# A helical minibinder against a 4Fe-4S ferredoxin-type protein

The starting design is an 88-residue minibinder that lays two helices against a short helix of its target, a 4Fe-4S ferredoxin-type domain-containing protein from Pseudomonadota. All structures and binding effects described here come from prediction, not measurement.

Target sequence: MPQIDRNRCEGKDDCVRVCPYQVFEVRRMDAEDFSELSFKGKVKAVLHGRMTAYTPAADACRACGLCVTACPEDAIRLVKNPARQAQPAATE

Starting design: PPPILLIIEEILRMILRRLRRREEDEEDIEELIEAIEYFIRHLERIARHRRASGSDAAVVRIIRSVIRFLRRILRRLRRRRRRRLRAR

This is the structural model for those sequences.
């Protein structure tokens, strides 16, 4: 699943445009997410209308990597979905 | 007032509020410097765009005054960073 560094994200829609599984949504940042930004992150967010990327359909991600390469701010990386990828070590 | 000036005012208030906090950590000073540098670059792009499009000269003049103010703050922060590095 994609993990977004909100301090790097500038709310551009490159990830939305390239994702074939429609994982991403760019919208106004929640107040809690804004409060957790670094100071530079807060300044950037205000300059860009407080827009950020969210992953409401993260479960649809197939780890193709298009969003990672398309992001101009290098704000996205692919990580294992803890809920989806969690497996007992005894079964592997 | 034009929407860009409202955004500038909000960011200036954030910066001034942060400057009132005593920055004791090297990362806090560095982050302030980076935030102000980013803001200046953005304002310079806006000023060029508005001048090219024939926007109100008063708005461009205000943006340039903000840039000068921010550069003065930036100089002070860079001096503080030097002193903190020496004190390590």
């Amino acid at each position: 699943m994609p993990q977004i560094d909100r301090n790097r994200c500038e709310g551009k829609d490159d990830c939305v445009r390239v994702c074939p599984y429609q994982v991403f949504e760019v919208r106004r940042m929640d107040a809690e997410d804004f409060s957790e930004l670094s100071f530079k992150g807060k300044v950037k967010a205000v300059l860009h209308g407080r827009m950020t990327a969210y992953t409401p359909a993260a479960d649809a991600c197939r780890a193709c990597g298009l969003c990672v390469t398309a992001c101009p701010e290098d704000a996205i990386r692919l990580v294992k979905n803890p809920a989806r990828q969690a497996q007992p070590a005894a079964t592997e | 007032p034009p929407p860009i000036l409202l955004i500038i005012e909000e960011i200036l208030r954030m910066i001034l509020r942060r400057l009132r906090r005593r920055e004791e950590d090297e990362e806090d000073i560095e982050e302030l410097i980076e935030a102000i540098e980013y803001f200046i670059r953005h304002l310079e792009r806006i000023a060029r765009h508005r001048r090219a499009s024939g926007s109100d000269a008063a708005v461009v003049r205000i943006i340039r005054s903000v840039i000068r103010f921010l550069r003065r703050i930036l100089r002070r922060l860079r001096r503080r960073r030097r002193r903190r590095l020496r004190a390590r």

The target helix presents a hydrophobic face made of Phe39, Val43, Val46 and Leu47. Binder helix 1 covers it with Ile7, Ile11, Met14, Ile15 and Arg18, while binder Glu10 forms a salt bridge with target Arg50. Helix 2 adds Leu32, Ala35, Phe39 and His42, along with two hydrogen-bonding residues, Glu31 and Tyr38.

Note that each chain has its own Glu10 and Phe39. Substitutions are always in the binder, and each step is compared with the baseline, the best design so far.

## The two binding helices

Step 1. The E31R/Y38L/F39Y variant should, by prediction, bind less tightly than the baseline. Binder Glu31 originally hydrogen-bonds to target Ser38 and the backbone of Phe39 and Lys40, and binder Tyr38 to target Glu10 and His48. These bonds vanish and the binder docks differently: Arg31 lies against target Leu47 and Gly49, while Leu38 and Tyr39 meet target Phe39. The lost bonds may help set the binder's orientation.

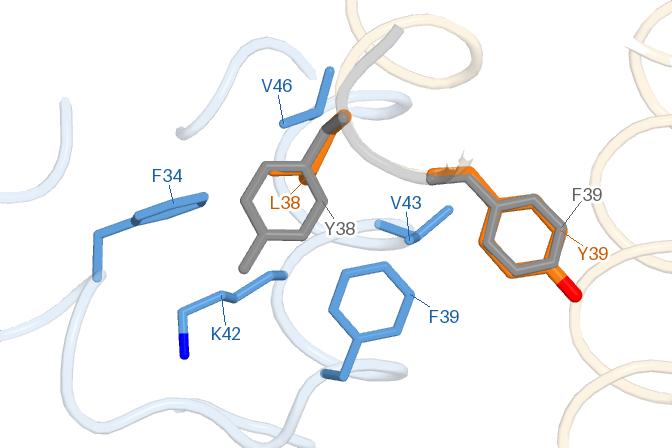
Y38L and F39Y near target Phe39, Lys42 and Val43, with the old binder overlaid on the new pose (old side chains gray, new ones orange, target residues blue). Throughout, dashed lines are the polar contacts of just the one model drawn; the discussion ignores those that don't recur across predictions.

Step 2. One would expect the E10K/I11M/I15L variant to bind much more weakly than the baseline. Met11 and Leu15 keep their predecessors' partners, but Lys10 puts a positive charge beside target Arg50 in place of the salt bridge, and binder Ile7 loses target Leu47. Repulsion and disturbed packing could both contribute.

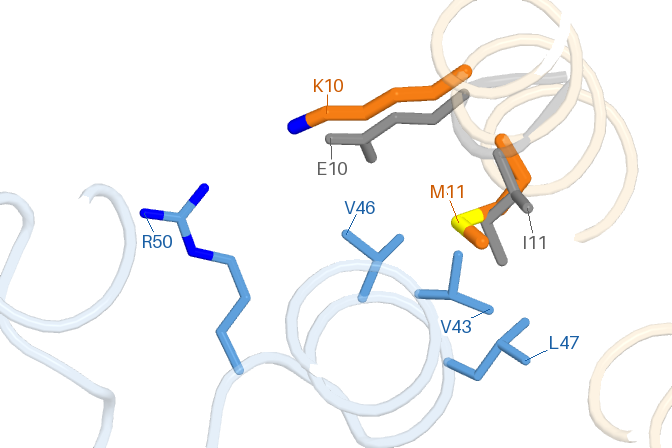
I11M and E10K with target Val43, Val46, Leu47 and Arg50.

Step 3. The modelled complex bearing E31R/Y38G is likely far looser than the baseline's. Glycine keeps none of the tyrosine's hydrogen bonds or its packing against target Lys40, Lys44 and Leu47, and it tends to destabilize helices. The binder again shifts, bringing Arg31 to target Leu47 and Gly49.

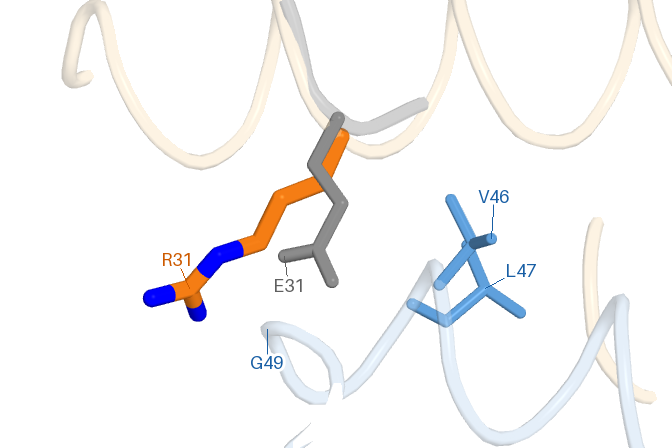
E31R with target Val46, Leu47 and Gly49, the old binder overlaid on the new pose.

Step 4. After E10Q/E31M/Y38E, the predicted affinity is much lower. The binder cannot be placed reliably, so its new contacts are unknown. Replacing the side chains behind its salt bridge and hydrogen bonds all together plausibly leaves little to orient it.

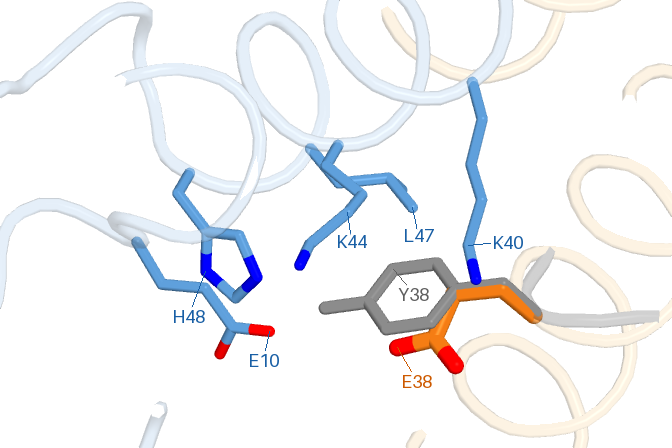
Y38E overlaid on the baseline pose, with target Glu10, Lys40, Lys44, Leu47 and His48.

## Around the target's Phe39

Step 5. So, D25T/E31D versus the baseline: they are predicted to bind about equally. Binder loop position 25 has no lasting target contact either way. The shorter Asp31 only grazes target Ser38, Phe39 and Lys40, suggesting that the glutamate's hydrogen bonds are dispensable, at least while a negative charge remains near the start of the target helix. The baseline stays.

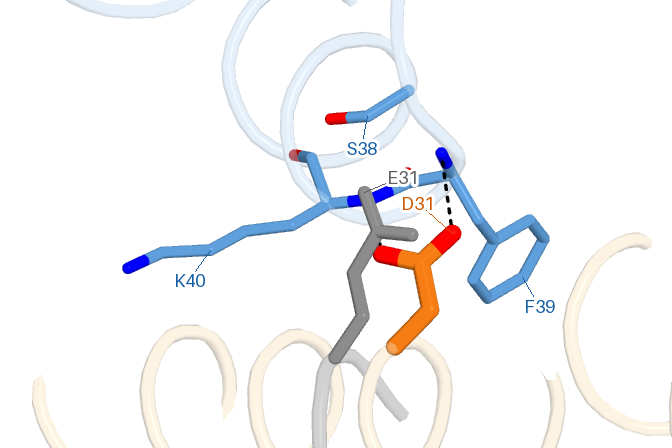
E31D with target Ser38, Phe39 and Lys40.

Step 6. The R18I/A35E/Y38P variant is predicted to bind far less tightly than the baseline. No dependable binding arrangement emerges. Binder Arg18 and Ala35 normally rest on target Phe39; a glutamate may fit poorly in the alanine's small space, and proline probably distorts helix 2 as well as removing the tyrosine ring.

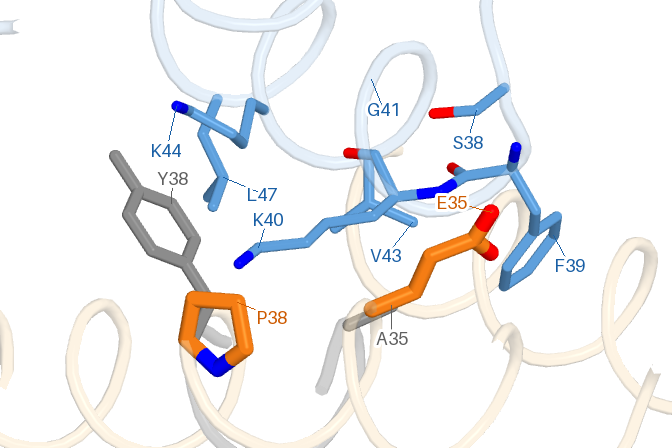
Y38P and A35E overlaid on the baseline pose, near target Phe39, Lys40, Val43 and Lys44.

Step 7. One would expect I15F/Y38E/F39L to weaken binding greatly. The binder's placement is again uncertain. In the baseline, its Ile15 touches target Phe39, and its Tyr38 and Phe39 both touch target Leu47. Removing both rings may leave that leucine poorly covered, though the larger Phe15 could also interfere.

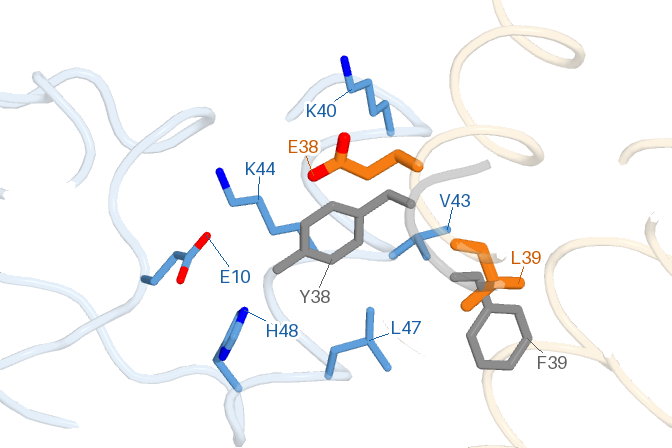
Y38E and F39L near target Lys40, Val43, Lys44, Leu47 and His48.

Step 8. The modelled complex bearing I7V/I15L/L32Y is likely about as tight as the baseline's. Val7 still meets target Val46 and Leu47, and Leu15 and Tyr32 still meet target Phe39. These positions seem to tolerate changes of shape that preserve hydrophobic contact. The substitutions are not carried forward.

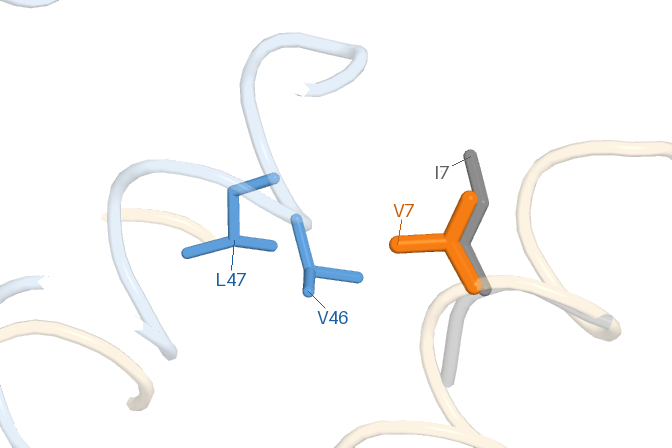
I7V with target Val46 and Leu47.

Step 9. After E10Q/E31K/A35G, the computed affinity is lower. Gln10 keeps target Val46 but loses the salt bridge, while Lys31 and Gly35 only brush the area around target Phe39. Binder Phe39 gains contact with target Val43, apparently too little to offset the thinner packing and lost polar bonds.

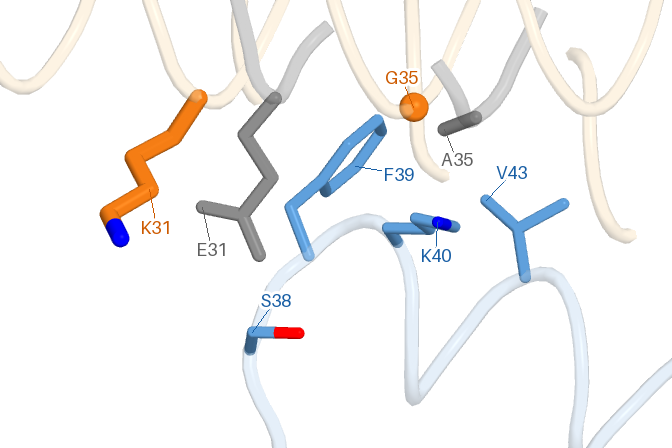
E31K and A35G with target Ser38, Phe39, Lys40 and Val43.

## Along the target helix to Leu47 and Arg50

Step 10. So, I7L/R18N/Y38H versus the baseline: the variant is predicted to bind more weakly. Leu7 and Asn18 retain the old partners. His38 keeps only target Lys44, giving up Lys40, Leu47 and the hydrogen bonds. Its shorter reach is a plausible cause, although this step does not isolate it.

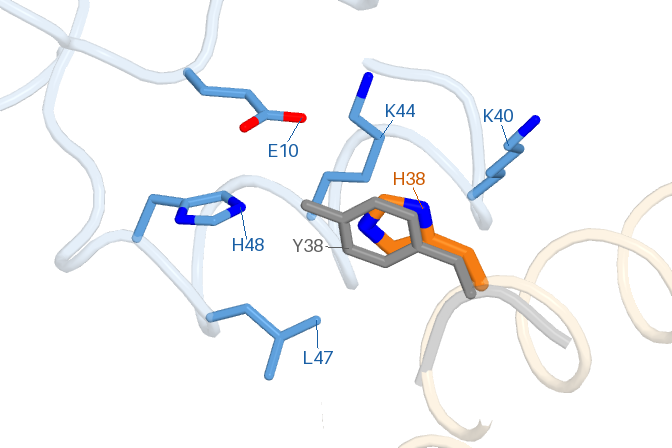
Y38H with target Glu10, Lys40, Lys44, Leu47 and His48.

Step 11. The M14E/E31W/H42F variant should, by prediction, bind much less tightly than the baseline. Its position on the target is unresolved. Binder Met14 normally lies among target Phe39, Lys42, Val43 and Val46, a largely nonpolar setting where a carboxylate is probably costly. The effects of the bulky Trp31 and of Phe42 cannot be separated from that.

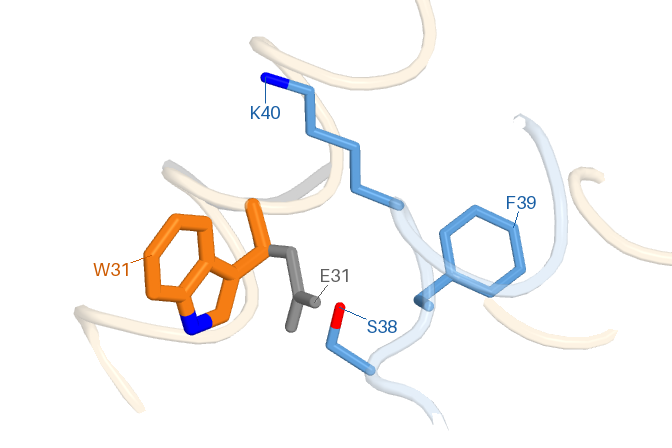
E31W overlaid on the baseline pose, with target Ser38, Phe39 and Lys40.

Step 12. One would expect the R18F/F39Y variant to bind more weakly than the baseline. Binder position 18 still lies against target Phe39, and binder position 39 against target Leu47, so the contacts do not explain the loss.

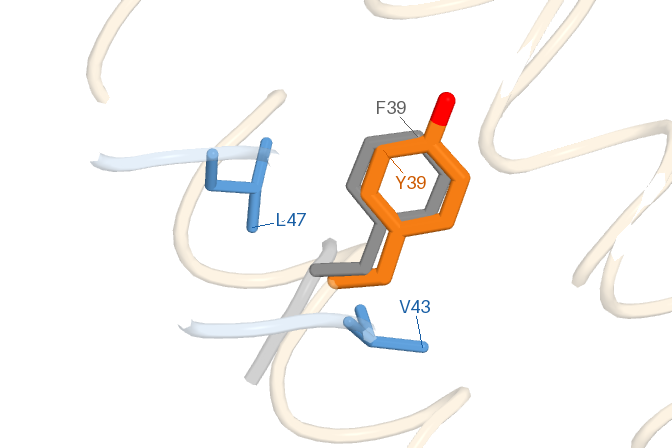
F39Y with target Val43 and Leu47.

Step 13. The modelled complex bearing A35V/F39W is likely much looser than the baseline's. Val35 adds target Val43, and Trp39 keeps target Leu47. However, target Phe39 loses its packing with binder Met14 and Ile15 and its backbone hydrogen bond to binder Glu31. Extra bulk on helix 2 may wedge the surfaces apart.

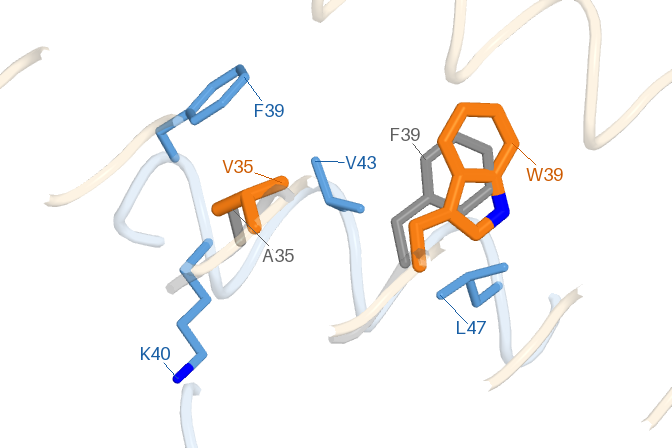
A35V and F39W with target Phe39, Lys40, Val43 and Leu47.

Step 14. After E10H/R18F, the predicted affinity is about the same, and the baseline stays. His10 keeps target Val46 without the salt bridge to Arg50, and Phe18 keeps target Phe39. Unless the two changes cancel, the bridge is dispensable and Phe18 is tolerated, which would cast suspicion on F39Y in step 12.

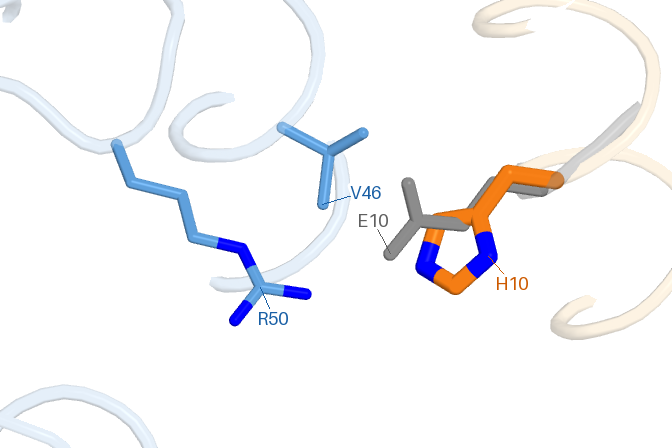
E10H with target Val46 and Arg50.

## Around the target's Lys40 and Val43

Step 15. So, P1S/E34D versus the baseline: the variant is predicted to bind more tightly. Binder position 1 makes no lasting target contact, and position 34 only skims target Lys40 with either acid. The contacts offer no clear reason for the gain. Both substitutions enter the baseline.

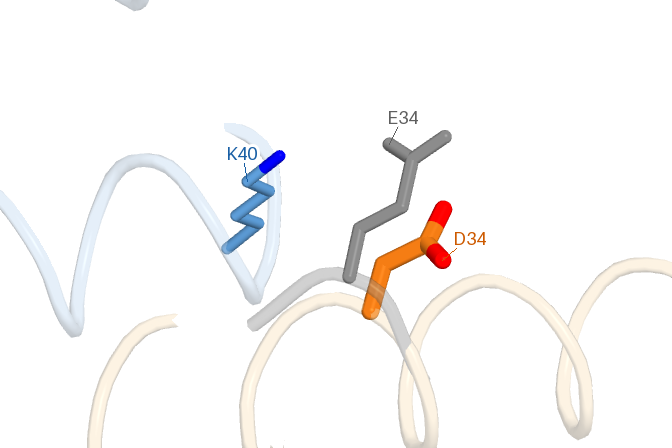
E34D with target Lys40.

Step 16. The I11F/A35W variant is expected to bind far less tightly than the new baseline. It finds no reliable placement. Binder Ile11 normally fits against target Val43, Val46 and Leu47, and binder Ala35 against target Phe39 and Lys40. Large rings probably overfill this close-packed region.

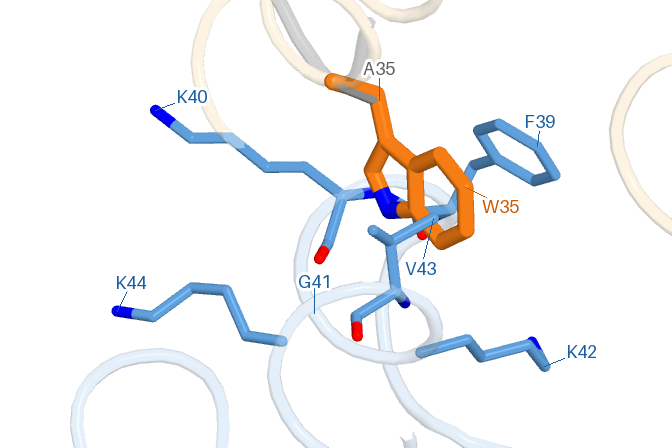
A35W overlaid on the baseline pose, near target Phe39, Lys40, Val43 and Lys44.

Step 17. One would expect the E10Y/Y38D/H42A variant to bind much more weakly than the baseline. Tyr10 hydrogen-bonds to target Arg50, and Asp38 forms a salt bridge with target Lys40. Yet the old Tyr38 contacts with target Glu10, Lys44, Leu47 and His48 disappear, and Ala42 scarcely reaches target Leu47. The new polar pairs seem a poor exchange for that coverage.

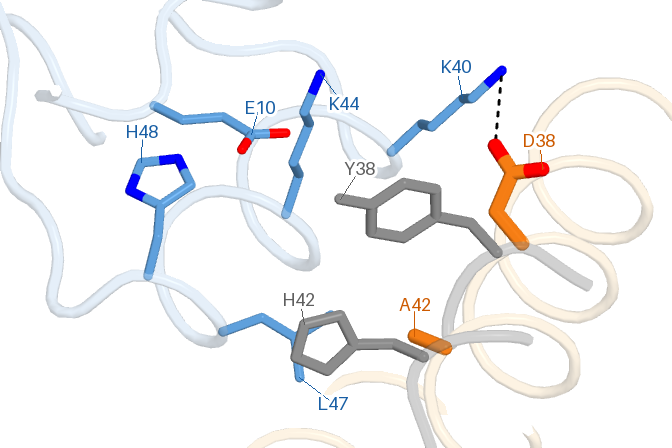
Y38D and H42A with target Glu10, Lys40, Lys44, Leu47 and His48.

Step 18. The modelled complex bearing I7T/I11V/L32I is likely tighter than the baseline's. Thr7 still meets target Val46 and Leu47, Val11 meets those and Val43, and Ile32 meets target Phe39. Binder Met14 leaves target Phe39 and picks up Val46, a contact also seen in the starting design. Compact, beta-branched side chains may let the helices settle better, but no single substitution can take the credit. All three are carried forward.

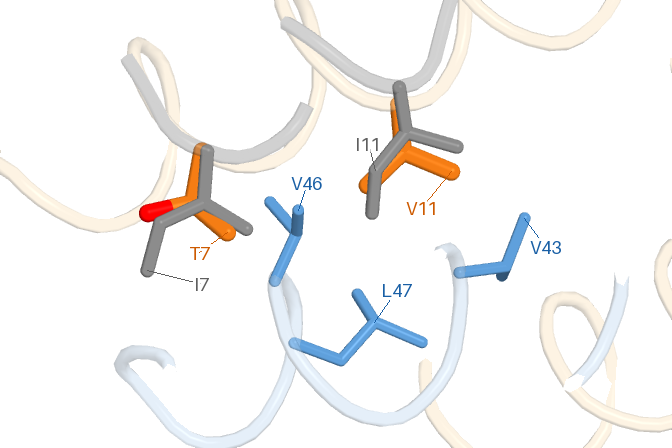
I11V and I7T with target Val43, Val46 and Leu47.

## The whole interface

The best design carries P1S/I7T/I11V/L32I/E34D, from steps 15 and 18. It is predicted to bind far more tightly than the starting design, and its interface is modelled with confidence.

Final design: SPPILLTIEEVLRMILRRLRRREEDEEDIEEIIDAIEYFIRHLERIARHRRASGSDAAVVRIIRSVIRFLRRILRRLRRRRRRRLRAR

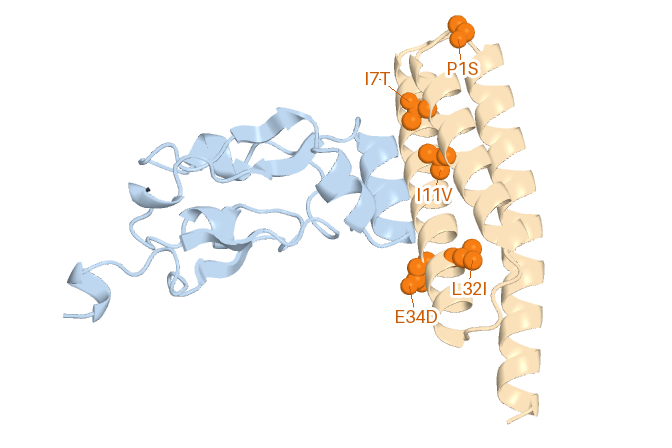
The final complex, with the target pale blue, the binder pale orange and side chains that differ from the start as orange spheres.

The predictions favor a binder that covers target Phe39, Val43, Val46 and Leu47 without crowding them. On helix 1, that means compact side chains at 7 and 11, here threonine and valine, with methionine at 14 and an aliphatic residue at 15. On helix 2, it means isoleucine at 32, alanine at 35, and Phe39 and His42 against target Leu47.

They also favor tyrosine at binder position 38, where the ring packs along the target helix and the residue hydrogen-bonds to target Glu10 and His48. Every variant replacing it fares worse, though always with other substitutions present. An acid suits binder position 31, and the best design has aspartate at 34, beside target Lys40. Binder positions 10 and 18 appear more permissive.

The combinations to avoid, on these predictions, are those that put positive charge at binder position 10 or 31, acids at 14, 35 or 38, glycine or proline on the binding face of helix 2, or extra bulk at 11, 35 or 39.